Engineering an antibody Fv against a TetR family regulator

The binder covered an arginine-rich surface of a TetR family regulatory protein from Actinomycetes, where charged side chains on helices lay beside an exposed phenylalanine and short loops. All structures and outcomes here were computed: a prediction, not a laboratory assay, decided how each design fared.

Target sequence: MLLVTATNDLRERRRLATQGEIEAVALELFAERGSERTTVEDIAAAAGVSQRTFFRYFPTKEDAALGVNRSFQEAFTAELARGRNVFEAVEATLAGLRTRDGAVERLLRVRCLLARDDNLNRAAIAFDTQACHSNQKLMGGTLRARVVMETVSVALRASLDDWALRRHDGEDADLLEIFREACRYTNLTETP

Starting Fv: VH: EVQLVQSGAEVKKPGSSVKVSCKASGYTFSSSSINWVRQAPGQGLEWMGEIDLFDDEIFYAQKFQGRVTITADKSTSTAYMELSSLRSEDTAVYYCARSGDGDGRGVALDYWGQGTTVTVSS VL: DIQMTQSPSSLSASVGDRVTITCRISENSRFGLAWYQQKPGKAPKLLIYAADKLEDGVPSRFSGSGSGTDFTLTISSLQPEDFATYYCQHFSRDSLTFGQGTKLEIK

Binder residues are marked HC (heavy chain) or LC (light chain) and numbered sequentially along each chain; unmarked residues belong to the target. At the start, HC E50 formed salt bridges with R52 and R56, and LC F91 lay against the same arginines. HC V107 and LC F31 covered F55, while HC F54 rested on the loop from G48 to S50. Each round was compared with the template, meaning the best design so far.

1. HC G to L at position 104: predicted binding deteriorated sharply versus the template. This CDR-H3 glycine had only grazed Q51, and with leucine the model could not place the binder reliably. Glycine allows backbone shapes that other residues resist, which may have mattered here, but the contacts offered no explanation. The template was kept.

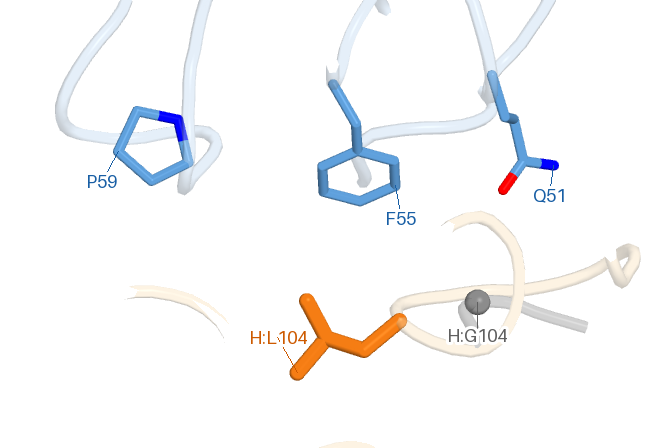
HC G to L at position 104 near target Q51, F55 and P59, with the old side chain gray, the new one orange and the target's residues blue. Here and below, any dashes link polar atoms that lie close in one sampled model; the text counts only contacts that most of the models share.

2. The mutant with HC F to G at position 54, G to A at 106 and V to T at 107 was expected to bind about as well as the template. HC G54 gave up the contact with the target loop. In CDR-H3, HC A106 settled against Q51 and F55 and made a backbone hydrogen bond to R52, while HC T107 still touched F55. Gains and losses may have cancelled, and nothing was carried forward.

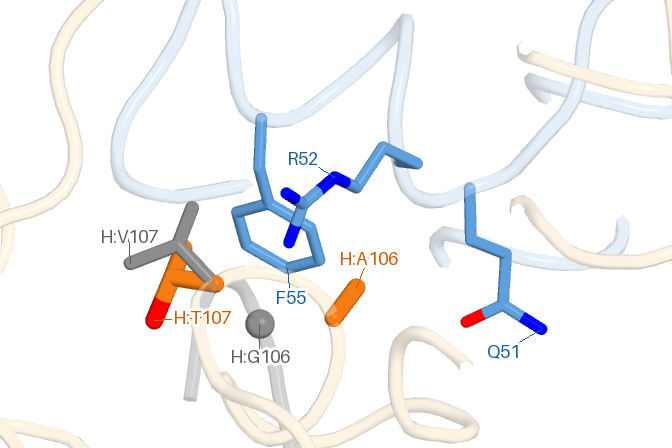
HC G to A at position 106 and V to T at 107, with target Q51, R52 and F55.

3. For HC S to P at position 99 and V to W at 107, with LC D to E at 94, the expected effect on affinity was negligible. Proline, lacking a hydroxyl, lost the hydrogen bond of HC S99 to R52, and tryptophan did not keep valine's contact with F55. The longer LC E94 retained the salt bridge to R15 and also reached R11, perhaps compensating. The template stood.

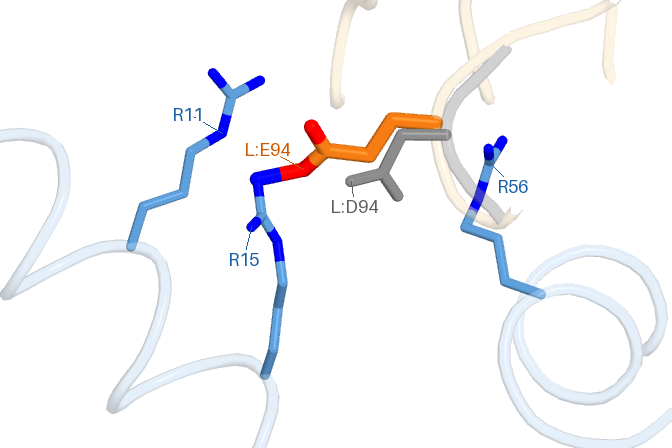
LC D to E at position 94, with target R11, R15 and R56.

4. Put simply, HC D to E at position 55 made the binder stick less tightly in the prediction. The CDR-H2 aspartate had scarcely met T53, whereas glutamate lay against it and formed a hydrogen bond. These added contacts did not explain the decline, a reminder that a new hydrogen bond need not be a net gain. Aspartate stayed.

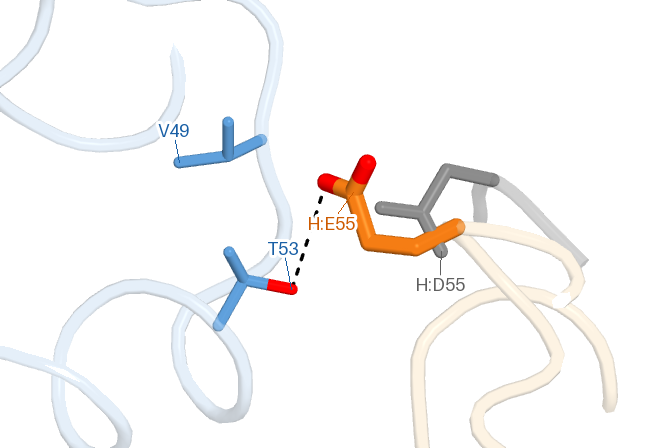
HC D to E at position 55, with target V49 and T53.

5. HC S to E at position 33 and G to R at 106, with LC F to P at 91, greatly impaired predicted binding. No dependable complex emerged. All the original residues had bordered R52, and LC F91 had also covered R56. An arginine beside R52 could have been repelled, and proline removed an aromatic surface, but the causes could not be separated. The set was dropped.

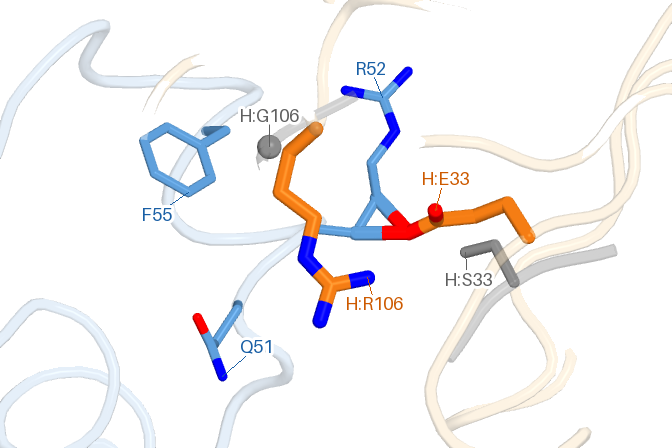
HC G to R at position 106 and S to E at 33, with target Q51, R52 and F55.

6. HC G to S at position 100 and V to K at 107, with LC R to T at 30: modelled binding fell far below the template's. The binder's placement became uncertain. HC G100 had made no consistent contact, but HC V107 had touched F55, and LC R30 had lain on P59 and paired with D63. Losing that salt bridge and bringing lysine to a positive surface were both plausible costs. The template remained.

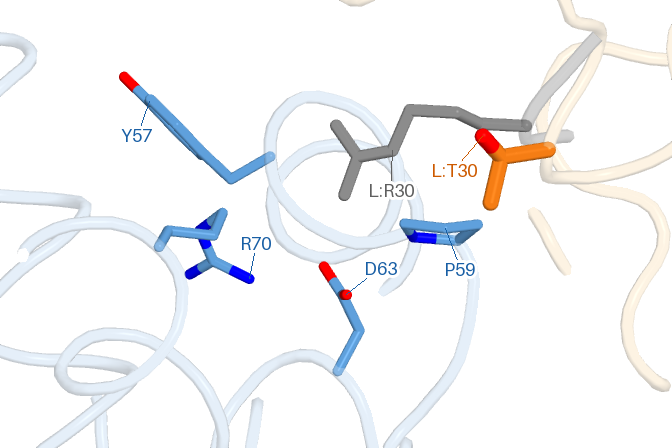
LC R to T at position 30, laid onto the earlier design's pose, with target Y57, P59, D63 and R70.

7. The mutant with HC F to I at position 54 was predicted to bind far less avidly than the template. Phenylalanine had spanned G48, V49 and S50; isoleucine left no trustworthy pose. Loss of the ring alone seemed an insufficient reason, since glycine had been tolerated alongside other mutations in round 2. Isoleucine's branching near the backbone may have suited CDR-H2 poorly. It was discarded.

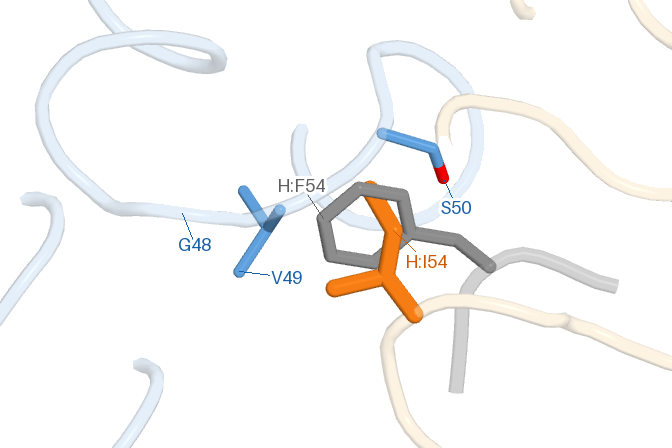
HC F to I at position 54, with target G48, V49 and S50.

8. For HC S to Q at position 33 and G to L at 104, with LC F to M at 31, the computed effect on affinity was beneficial. HC Q33 kept the contact with R52, and LC M31 still covered F55 and P59, though no longer F58. HC L104 now rested on F55, while the backbones of HC D103 and HC G106 gained hydrogen bonds to Q51 and R52, respectively. Leucine had been harmful alone in round 1, so its effect apparently depended on its partners; the flexible methionine may have made room beside F55. This design became the template.

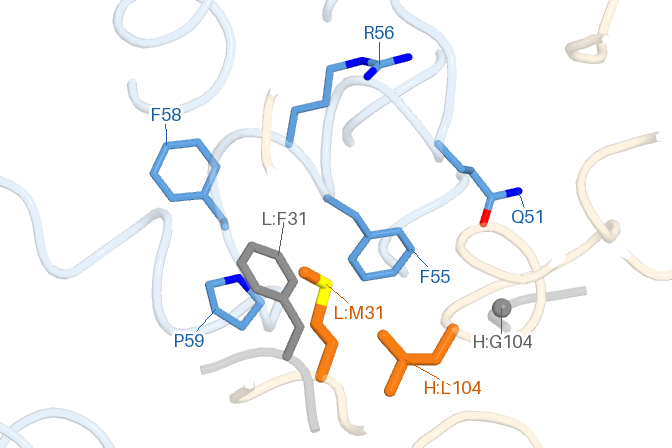
LC F to M at position 31 and HC G to L at 104, with target Q51, F55, R56, F58 and P59.

9. In short, HC E to N at position 50, F to M at 59 and G to Y at 106 made the modelled binder stick much less tightly. No reliable arrangement was found. Neutral asparagine could not replace the salt bridges of HC E50 to R52 and R56, methionine removed a ring lying on R56, and tyrosine added bulk where the backbone had bonded to R52. Any of these could have contributed, and none was retained.

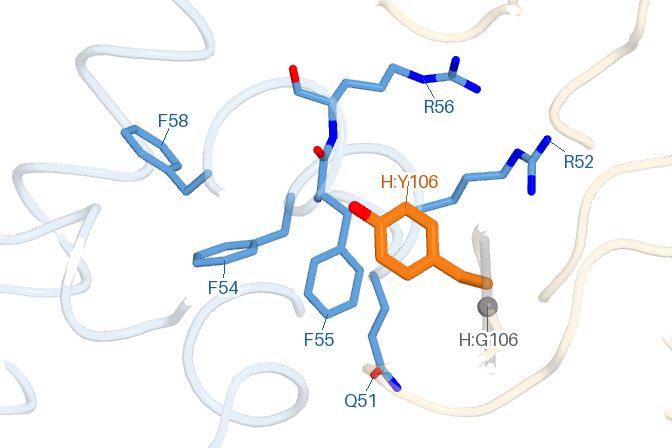
HC G to Y at position 106, laid onto the earlier design's pose, with target Q51, R52, F54, F55, R56 and F58.

10. HC E to L at position 50, with LC F to D at 91 and D to N at 94, severely weakened predicted binding. Again the model could not settle on a complex. LC D94 had only brushed R56 in this template, so the likelier costs were the salt bridges of HC E50 and the packing of LC F91 against R52, F55 and R56. The round 8 template was kept.

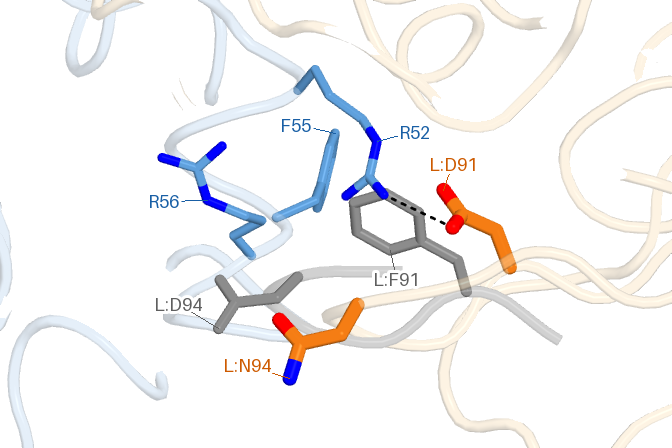
LC F to D at position 91 and D to N at 94, with target R52, F55 and R56.

11. HC Q to S at position 33, F to Q at 54 and I to D at 58: predicted binding improved over the template. The restored HC S33 formed a hydrogen bond to R52, although HC S99 lost its own. HC Q54 touched only S50, and neighboring HC D55 now met V49 and hydrogen-bonded to S50. Where isoleucine had hardly reached R11, HC D58 made a salt bridge and a backbone hydrogen bond. A more polar, acidic CDR-H2 seemed to suit this edge, though no mutation could be credited alone. All were carried into the new template.

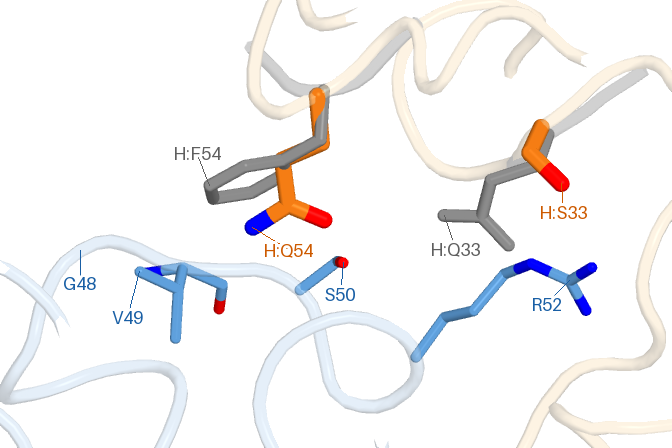
HC F to Q at position 54 and Q to S at 33, with target G48, V49, S50 and R52.

12. The mutant with LC M to F at position 31, F to D at 91 and D to E at 94 was expected to bind much less avidly than the template. LC F31 held F55 but not P59, and LC E94 lost the salt bridge to R15. LC D91 paired with R52 but gave up the ring's broad packing, and the hydrogen bonds from HC S33 and HC N35 to R52 disappeared. A new charge pair apparently could not repay these losses. The template was unchanged.

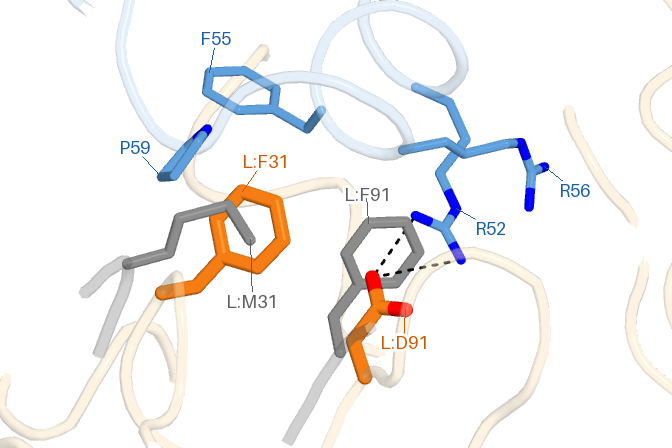
LC M to F at position 31 and F to D at 91, with target R52, F55, R56 and P59.

13. For HC Q to S at position 54 and A to Q at 108, with LC R to K at 30, the predicted effect on affinity was strongly detrimental. HC S54 gained hydrogen bonds to S50 and T53, while HC Q108 lost alanine's faint contact with R52. LC K30 stayed on P59 but, despite its charge, did not pair with D63. HC S33 and HC N35 again released R52, and HC D101 approached the like-charged E41. These changes may have outweighed serine's gains, and the set was rejected.

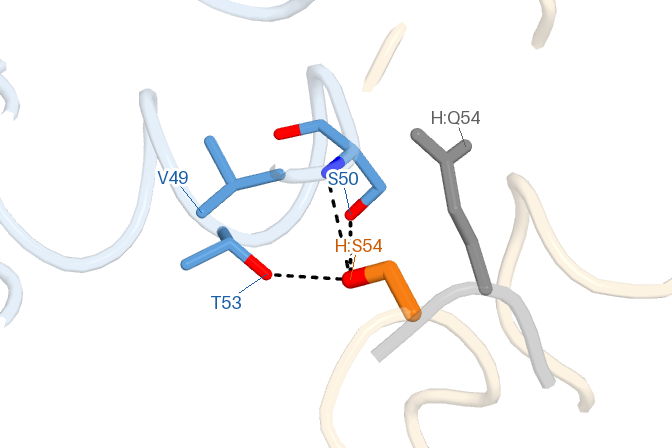
HC Q to S at position 54, with target V49, S50 and T53.

14. Simply put, HC F to P at position 59 greatly loosened the predicted grip. Phenylalanine had lain along R56, which proline barely reached. HC E57 moved toward R56 and Y57, losing its salt bridge to R11, and HC D58 lost its backbone bond to R11. Proline probably both removed useful packing and distorted the adjoining backbone. Phenylalanine was retained.

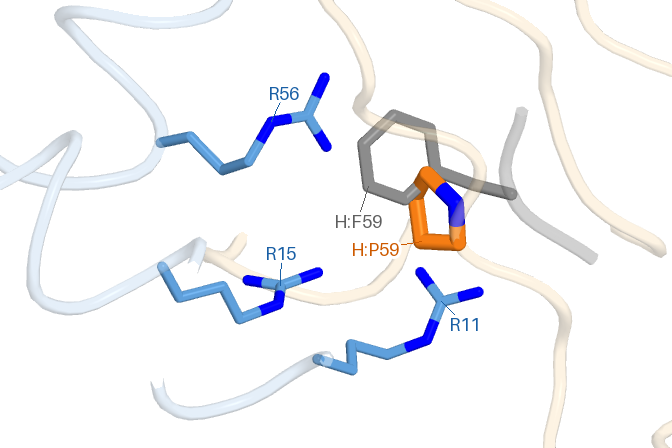
HC F to P at position 59, with target R11, R15 and R56.

15. HC G to A at position 106 strengthened predicted binding. Alanine preserved the backbone hydrogen bond to R52 and added packing against Q51 and R52. Its methyl group presumably filled a small gap, where arginine and tyrosine may have been too large. Tested alone on this template, it showed a benefit not seen in the combination of round 2, and it was adopted.

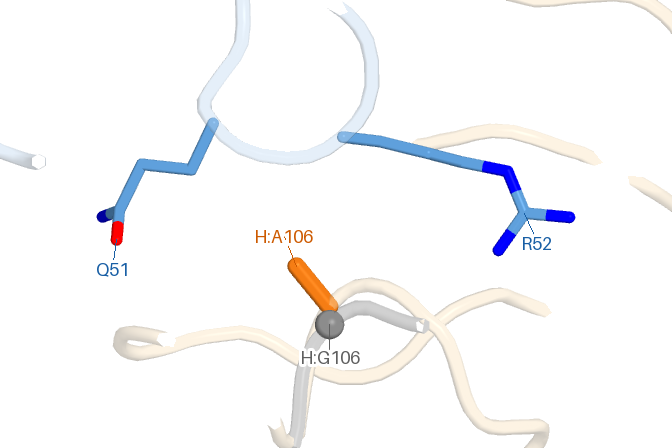
HC G to A at position 106, with target Q51 and R52.

The round 15 design was the best overall, with a confidently modelled interface and predicted binding far better than at the start. It carried HC Q54, D58, L104 and A106, and LC M31.

Final Fv: VH: EVQLVQSGAEVKKPGSSVKVSCKASGYTFSSSSINWVRQAPGQGLEWMGEIDLQDDEDFYAQKFQGRVTITADKSTSTAYMELSSLRSEDTAVYYCARSGDGDLRAVALDYWGQGTTVTVSS VL: DIQMTQSPSSLSASVGDRVTITCRISENSRMGLAWYQQKPGKAPKLLIYAADKLEDGVPSRFSGSGSGTDFTLTISSLQPEDFATYYCQHFSRDSLTFGQGTKLEIK

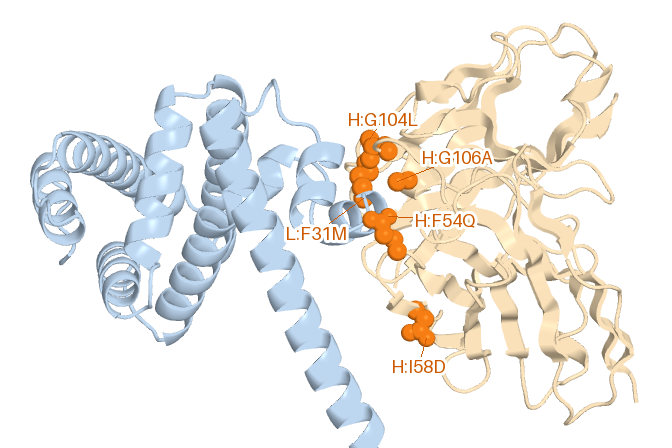
The whole final complex, with the target pale blue, the binder pale orange and the side chains that differ from the start as orange spheres.

Overall, the predictions favored meeting R52 and R56 with both charge and packing: an acid at HC 50, aromatic rings at HC 59 and LC 91, hydrogen bonds from HC S33 and HC N35, and a small alanine at HC 106. Around F55 and P59 they favored nonpolar side chains at HC 104, HC 107 and LC 31, although HC L104 appeared in improved designs only alongside LC M31. At the edges, they favored acids at HC 57, HC 58 and LC 94 facing R11 and R15, arginine at LC 30 facing D63, and polar HC Q54 and HC D55 beside S50.

The predictions argued most directly against isoleucine at HC 54, glutamate at HC 55 and proline at HC 59. With less certainty, because the mutations came in groups, they also disfavored neutralizing HC E50, replacing LC F91 or LC R30, and placing bulk at HC 106 or positive charge at HC 106 or HC 107.